# Side-chain chemistry at the interface of a minibinder and acylphosphatase

A binder for this site on a Planctomycetota acylphosphatase must complement several kinds of chemistry in a small area. A glycine-rich loop exposes polar backbone beside a hydrophobic valine, and the neighbouring helices mix aromatic rings with charges of both signs. Covering the nonpolar surface therefore risks stripping water from polar groups that then need new partners. All structures and binding effects described here are inferred by computation, not observed in experiments.

Target sequence: MADTAKKIIYKGRVQGVGFRYTASRIADRYELKGYVKNLPDGSVEIFAQGHPDDIQDFIADLQETFAAHIRDREMHKQEPSGRYQGFGIAF

Starting minibinder, 87 residues: MTVYLKDPKGIISKADIFKLSENTYIVEITFKAFGETETASTSVTKRLLKDLLSDPDNTFLFGFAKDVVDDARQKLKEAYEEAGLLQ

Folding the sequences together gives this model.
Amino acid sequence: MADTAKKIIYKGRVQGVGFRYTASRIADRYELKGYVKNLPDGSVEIFAQGHPDDIQDFIADLQETFAAHIRDREMHKQEPSGRYQGFGIAF
Amino acid sequence: MTVYLKDPKGIISKADIFKLSENTYIVEITFKAFGETETASTSVTKRLLKDLLSDPDNTFLFGFAKDVVDDARQKLKEAYEEAGLLQ
Repeated sequence: MADTAKKIIYKGRVQGVGFRYTASRIADRYELKGYVKNLPDGSVEIFAQGHPDDIQDFIADLQETFAAHIRDREMHKQEPSGRYQGFGIAF
Repeated sequence: MTVYLKDPKGIISKADIFKLSENTYIVEITFKAFGETETASTSVTKRLLKDLLSDPDNTFLFGFAKDVVDDARQKLKEAYEEAGLLQ
């Protein structure tokens, strides 16, 4: 199966709560590539690339883990990129 | 519960963990910023806490703590700059 990619913007009390680290651990578990970073407006951006089922599982796990913190999310389909070798915290 | 963290940079020293409710814990991280000892706290689910404590070397908890502290240090820096206390 060909990889897909998504960009997800998480809103709420999502900065300074261990969100980026936890997202990177979950993403590694599903062998996803991409990044997670804090945005200046207080939101968190994730780019996740991999098998569609793995991306779905990653989103579900992250949502369950931070349900008390996440107030909203926006998701956008993206084209896969060859530039990512793993999943990391970006700045 | 107190977990002492081995930070090679000497910035983060420990995490104090308190039960808030059946499924919620508070993790309070002690760290150094701008010549002072500070704390930053966040809530975690019981499930997340179990995962953070699953590593015998506390690598997971330390990585979590760095994310909390990086944000706290940045916000403190911004507050000092807005007040004219840093250059």

Initially, helix 2 of the binder lays F60 against target R25, F64 against target V17, G18 and Y21, and V68 against target V17. On the same helix, D67 pairs with target R20 and D71 rests on target Q15 and G16. From binder helix 1, R47 and D51 form salt bridges with target E64 and R25, respectively, while L48 meets target T65. Binder T42, on strand 4, touches target V17.

Each variant mutates the best binder so far, called the incumbent, and is compared with it.

## 1. G63Y

G63Y leaves predicted binding essentially unchanged. The glycine in binder helix 2 only grazes target Y21, whereas tyrosine lies against it. Meanwhile, binder D67 trades a hydrogen bond to the backbone of target G18 for bonds to that of R20 and Y21, and binder D71 loses touch with target Q15. The added contact brings no net advantage, and the starting design remains the incumbent.

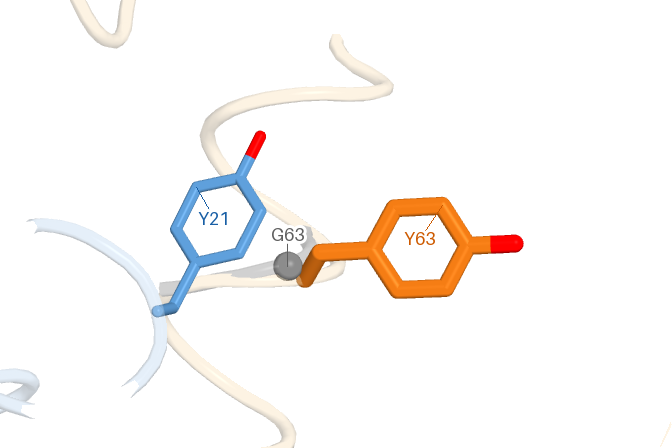
G63Y beside target Y21, with the old side chain in gray, the new one in orange and the target in blue. Each close-up shows one of several predicted models, with close polar atoms joined by dashes; some don't hold up in repeat predictions, and the text doesn't count them.

## 2. F60H

With F60H, the binder is predicted to bind far more tightly. Histidine preserves phenylalanine's packing against target R25 and adds a hydrogen bond to it. A flat ring with an accepting nitrogen plausibly suits arginine better than a hydrocarbon ring does. Binder D67 also shifts toward the backbone of target R20 and Y21, although that shift accompanies no gain in variant 1. F60H is carried forward.

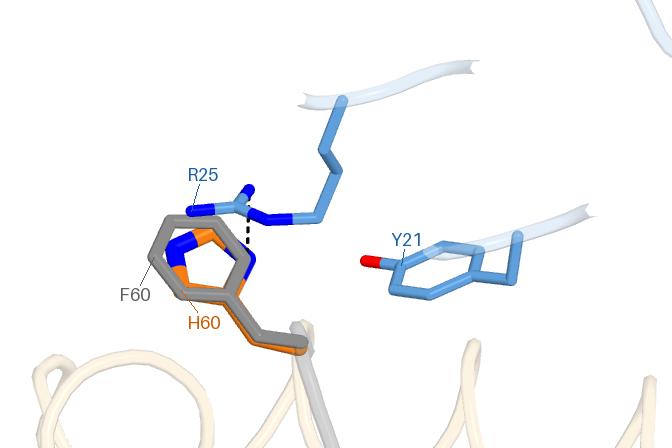
F60H with target Y21 and R25.

## 3. V68K and D71E

Together, V68K and D71E are strongly disfavored by the calculation. In the incumbent, V68 covers target G16 and V17, while D71 forms a salt bridge with target R20 and hydrogen bonds to target N38 and the G16 backbone. The variant cannot be placed reliably on the target. Lysine may bring charge to a nonpolar patch, and glutamate may overreach aspartate's partners, but the effects are not separated.

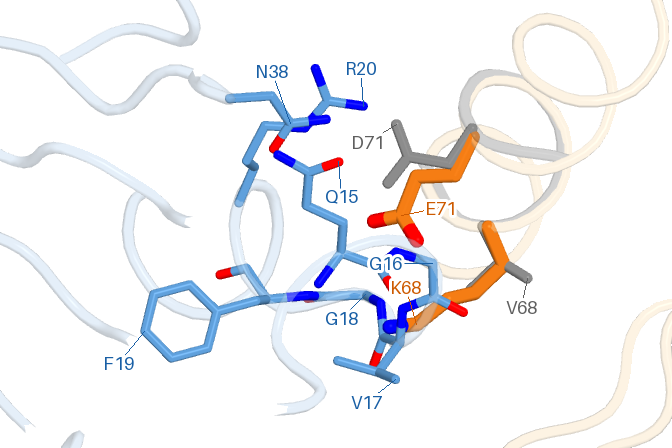
V68K and D71E laid onto the earlier design's pose, near target G16, V17, R20 and N38.

## 4. F64Y and D71Q

The modelled interaction gets much weaker with F64Y and D71Q. No dependable complex emerges, so the new contacts are unknown. Tyrosine adds a hydroxyl to the ring that sits against target V17, G18 and Y21, and glutamine removes the charge that pairs with target R20. Either could be responsible.

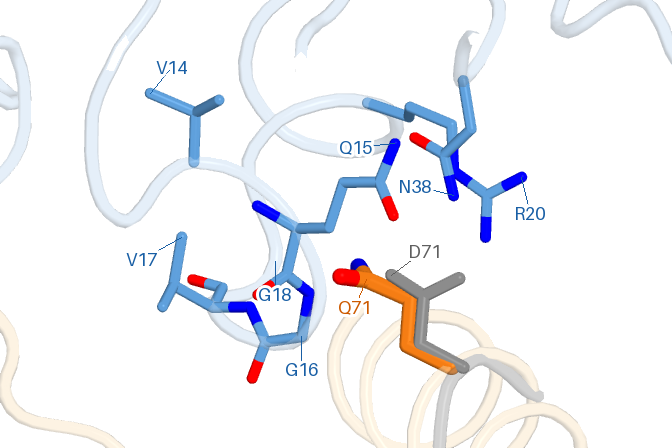
D71Q superimposed on the earlier design's pose, with target Q15, G16, R20 and N38.

## 5. L48H

L48H is predicted to diminish binding sharply. Leucine in binder helix 1 rests against target T65, and with histidine the binding geometry becomes uncertain. This incumbent apparently does not accommodate the flatter, more polar side chain, though the contacts do not reveal why.

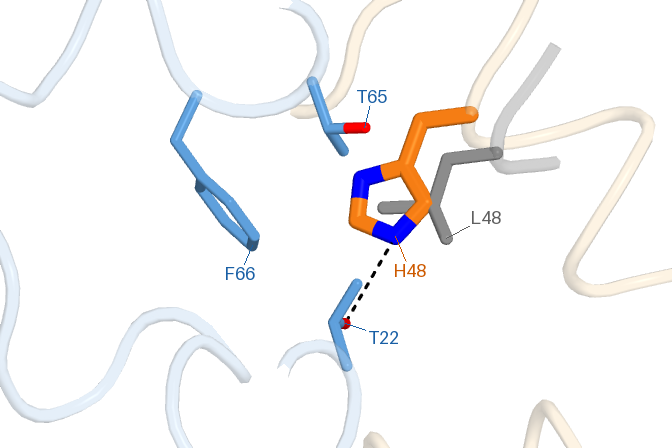
L48H beside target T22, T65 and F66.

## 6. D67I and V68Q

The variant carrying D67I and V68Q is far inferior by the score and has no well-defined bound position. Binder D67 normally pairs with target R20 and hydrogen bonds to the backbone of target R20 and Y21. These residues lie in the first turn of a helix, where exposed amides generally welcome an anion. Isoleucine cannot fill that role, and glutamine makes the contact with target V17 polar, so both mutations may contribute.

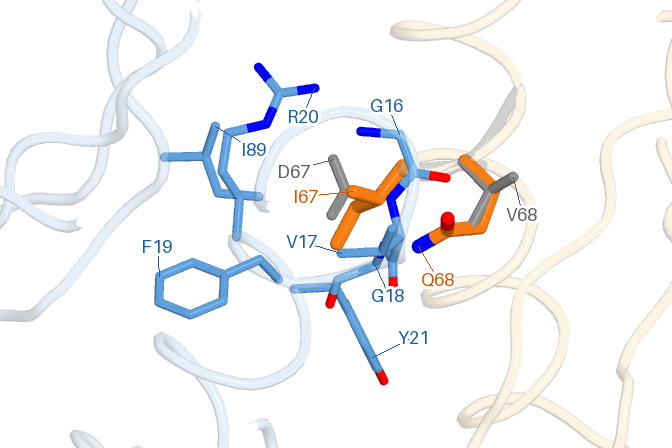
D67I and V68Q laid onto the earlier design's pose, along target residues G16 to Y21.

## 7. F64L

F64L yields a design predicted to bind much more weakly. Phenylalanine spans target V17, G18 and Y21, where the loop meets the helix, and the leucine variant finds no convincing fit. Hydrophobicity alone seems insufficient, perhaps because a branched side chain lacks a ring's reach and flat face.

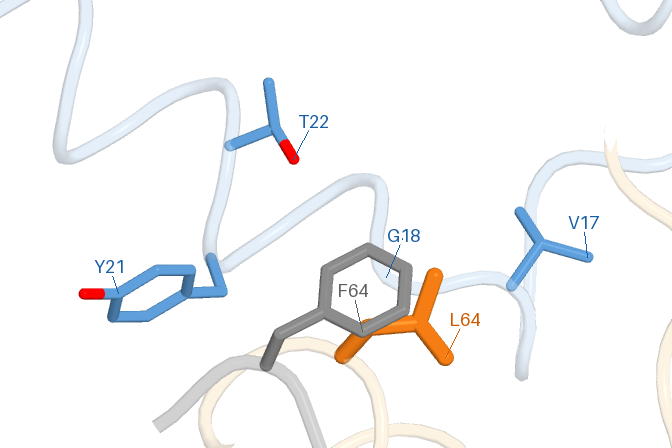
F64L with target V17, G18, Y21 and T22.

## 8. F64H

The calculation heavily disfavors F64H. Histidine retains a ring at the position facing target G18 and Y21, yet no trustworthy arrangement results. Its smaller, more polar ring probably covers this surface poorly.

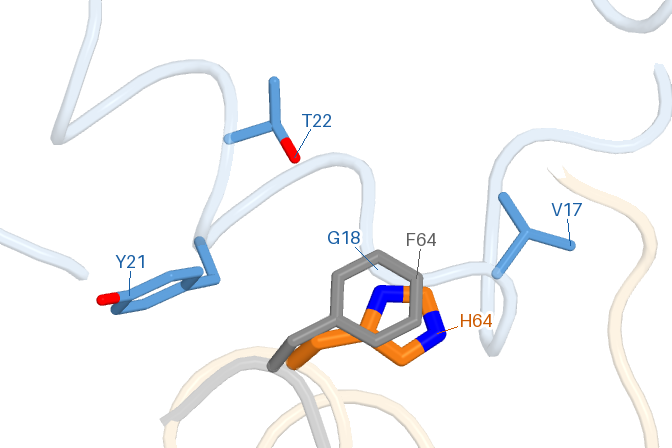
F64H among target V17, G18, Y21 and T22.

## 9. L48N and D67Q

Combining L48N with D67Q makes the modelled interaction far weaker and leaves its geometry unresolved. Asparagine offers target T65 less nonpolar surface than leucine does. Glutamine can hydrogen bond, but it is longer than aspartate and has no charge to offer target R20. The loss cannot be assigned to either mutation alone.

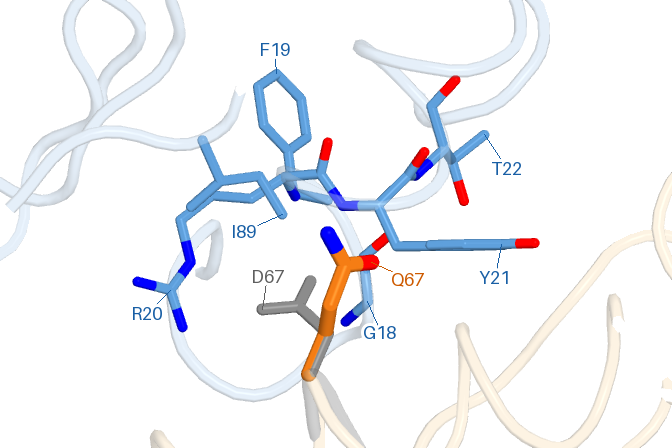
D67Q placed on the earlier design's pose, near target G18, F19, R20 and Y21.

## 10. D67S

D67S by itself is predicted to diminish binding greatly. The model no longer settles on a bound orientation. Short, neutral serine presumably cannot replace a carboxylate that engages both the charge of target R20 and the backbone of target R20 and Y21. This single mutation shows that polarity alone is not enough at binder position 67.

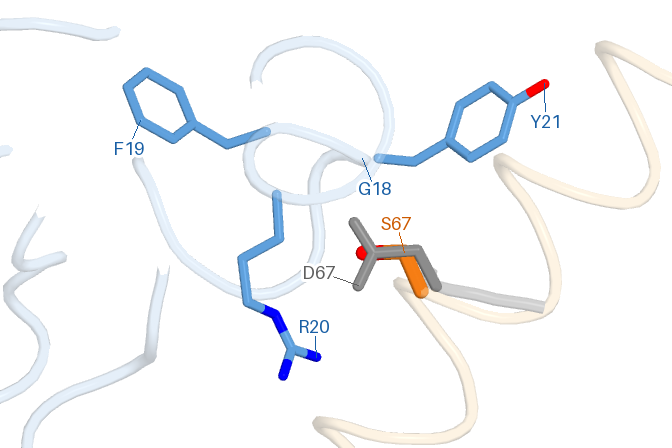
D67S beside target G18, F19, R20 and Y21.

## 11. T42Q, R47L and D71L

By the score, the combination of T42Q, R47L and D71L is much inferior. It lengthens the side chain next to target V17 and removes charges that pair with target D61 and E64 (binder R47) and target R20 (binder D71). Any relief of repulsion between binder R47 and nearby target R29 appears insufficient. Without a credible complex, the individual costs remain unknown.

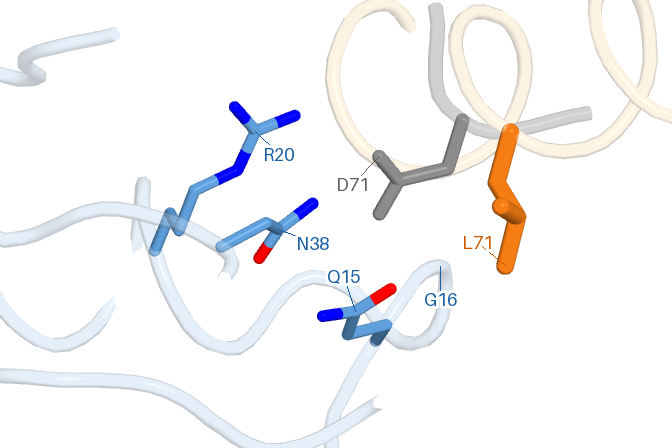
D71L with target Q15, G16, R20 and N38.

## 12. G63Y and F64W

G63Y and F64W together are predicted to boost binding. Tyrosine lies against target Y21, which glycine scarcely reached. Tryptophan retains the packing against target G18 and Y21 but not V17, and binder H60 gains a hydrogen bond to target Y21.

The larger rings may enclose the target tyrosine more fully. Although G63Y is neutral in variant 1, that design lacks H60, so the gain cannot be credited to tryptophan alone. Both mutations join F60H in the incumbent.

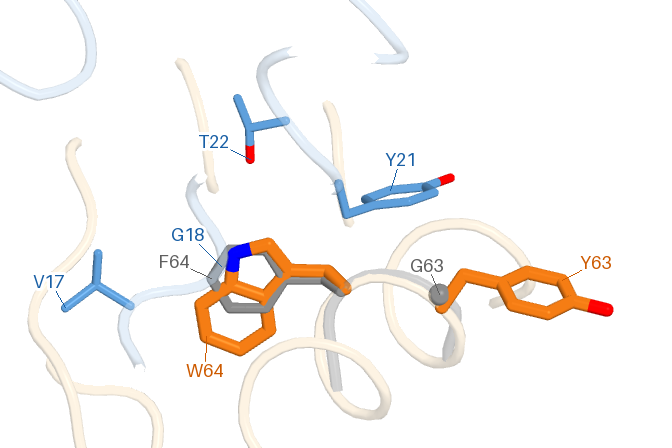
G63Y and F64W with target V17, G18, Y21 and T22.

## 13. V68S

The V68S variant is predicted to bind far more weakly. Valine makes a hydrocarbon contact with target V17, whereas serine leaves the binder's placement in doubt. A smaller, polar side chain probably fails to cover the target valine, consistent with the losses in variants containing V68K or V68Q.

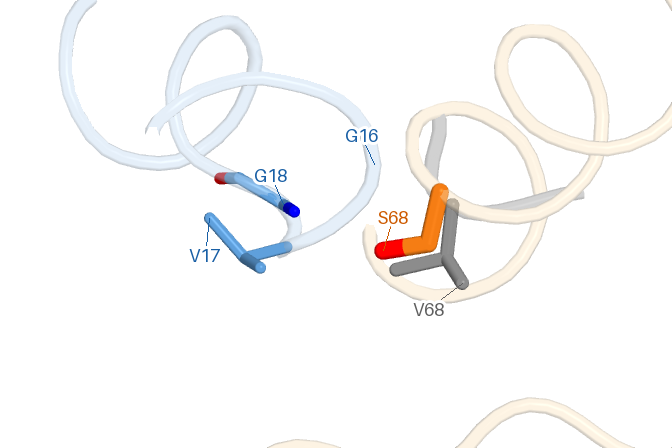
V68S next to target G16, V17 and G18.

## 14. H60W and D71S

With H60W and D71S, the modelled interaction becomes much weaker, and no reliable structure of the pair emerges. Binder H60 hydrogen bonds to target Y21 and R25, an arrangement that bulkier tryptophan, lacking an accepting nitrogen, is unlikely to reproduce. Serine gives up the salt bridge to target R20 and may not reach target G16 and N38. Either change could explain the result.

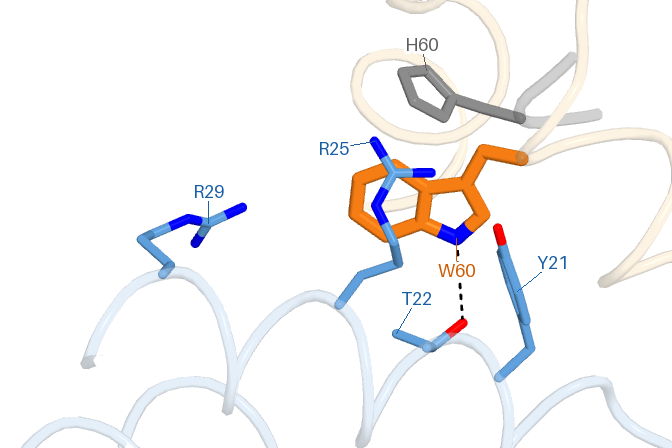
H60W near target Y21, T22, R25 and R29.

## 15. L48Y and Y63T

The pairing of L48Y with Y63T is strongly disfavored by the calculation. Tyrosine may be too large for leucine's place beside target T65, while threonine removes a ring from target Y21. Both explanations are tentative, since the mutations occur together and the bound geometry is undetermined.

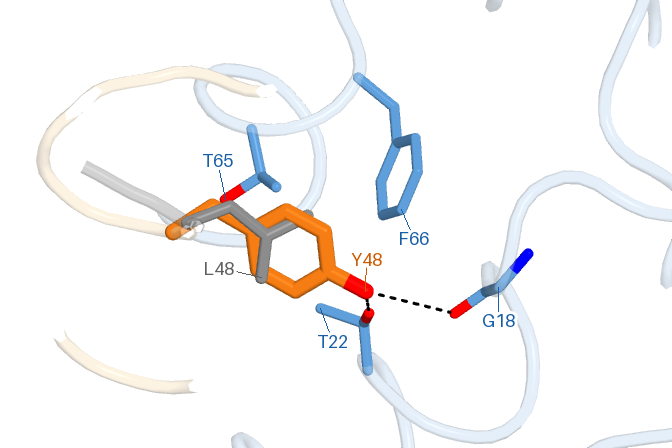
L48Y with target G18, T22, T65 and F66.

## 16. S43A, R47N and D71H

S43A, R47N and D71H are jointly predicted to diminish binding severely. On binder strand 4, alanine loses serine's hydrogen bond to target H69. Asparagine forfeits arginine's salt bridge with target E64 and finds no lasting partner. Histidine rests against target Q15 and G16 but lacks aspartate's polar links to target G16, R20 and N38.

Binder D67 also slips from the backbone of target R20 and Y21 to that of G18, while binder W64 gains contact with target V17. The new packing seemingly cannot repay such a widespread loss of polar interactions.

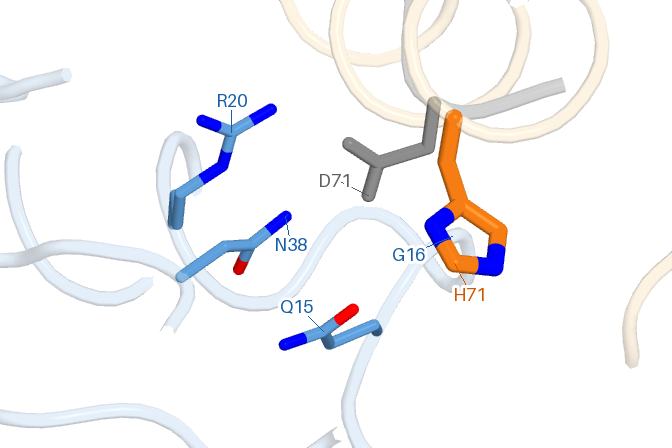
D71H beside target Q15, G16, R20 and N38.

## 17. K32V, S43T and L48H

The variant with K32V, S43T and L48H is superior by the score and becomes the incumbent. Histidine keeps leucine's contact with target T65, extends to target F66 and hydrogen bonds to target T22. Binder residue 43 still hydrogen bonds to target H69, now through its backbone, and binder W64 gains a hydrogen bond to the backbone of target V17. Position 32, on binder strand 3, has no persistent target contact before or after.

L48H alone is strongly disfavored in variant 5, so its effect appears to depend on context. The difference could lie in the accompanying mutations or in binder Y63 and W64, and no single change can claim the gain.

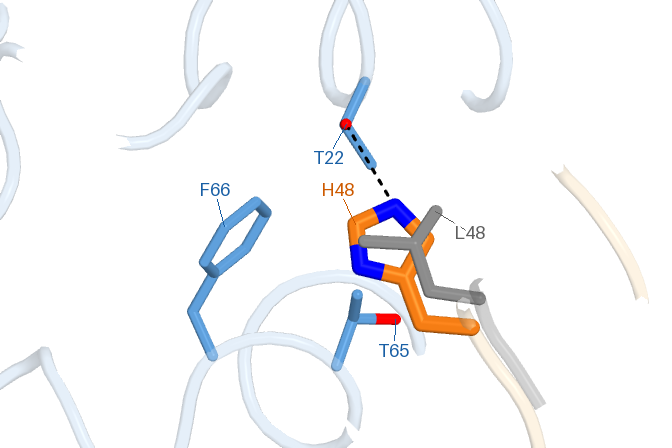
L48H with target T22, T65 and F66.

## 18. W64L

W64L makes the modelled interaction far weaker, and the incumbent stands. Tryptophan lies against target G18 and Y21 and hydrogen bonds to the backbone of target V17. Leucine has neither the broad face nor the donor group, and the variant lacks a dependable fit. Together with F64L, this suggests a need for a large aromatic side chain.

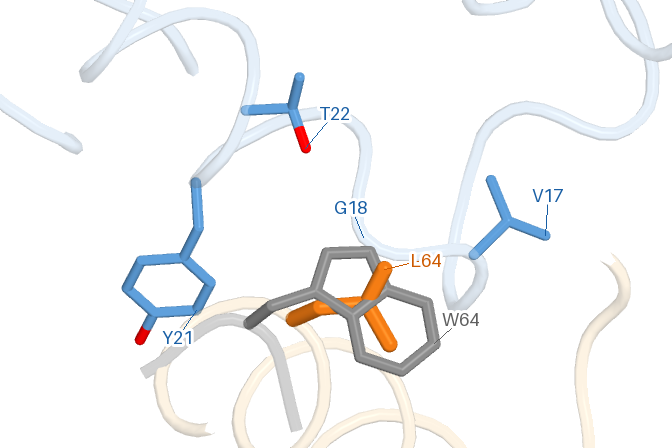
W64L among target V17, G18, Y21 and T22.

## The resulting design and the target's preferences

The best design is variant 17, which carries K32V, S43T, L48H, F60H, G63Y and F64W. It is predicted to bind far more tightly than the starting design, and its interface is modelled with confidence.

Final sequence: MTVYLKDPKGIISKADIFKLSENTYIVEITFVAFGETETASTTVTKRHLKDLLSDPDNTHLFYWAKDVVDDARQKLKEAYEEAGLLQ

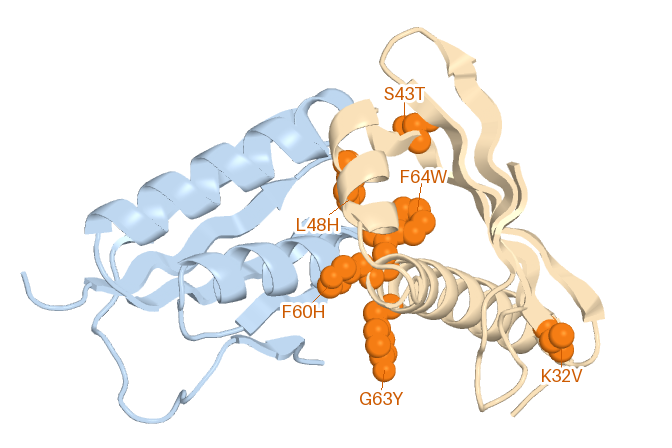
The whole final complex, with the target in pale blue, the binder in pale orange and side chains that differ from the start as orange spheres.

The predictions favor an interface carried largely by binder helix 2. They prefer histidine at position 60 to hydrogen bond with target R25 and Y21, a large aromatic at 64 over target G18 and Y21, aspartate at 67 for target R20 and the adjacent backbone, and nonpolar valine at 68 against target V17. Aspartate at binder position 71, linking target G16, R20 and N38, also appears preferred, although it is only ever replaced alongside other residues.

Around this core, the favored design keeps binder R47 and D51 paired with target E64 and R25, and binder T43 bonded to target H69. Binder H48 and Y63 are supported only in combination with other changes. The calculations argue against leucine or histidine at binder position 64, polar residues at 68, and loss of the short carboxylates that face the target's loop and first helical turn.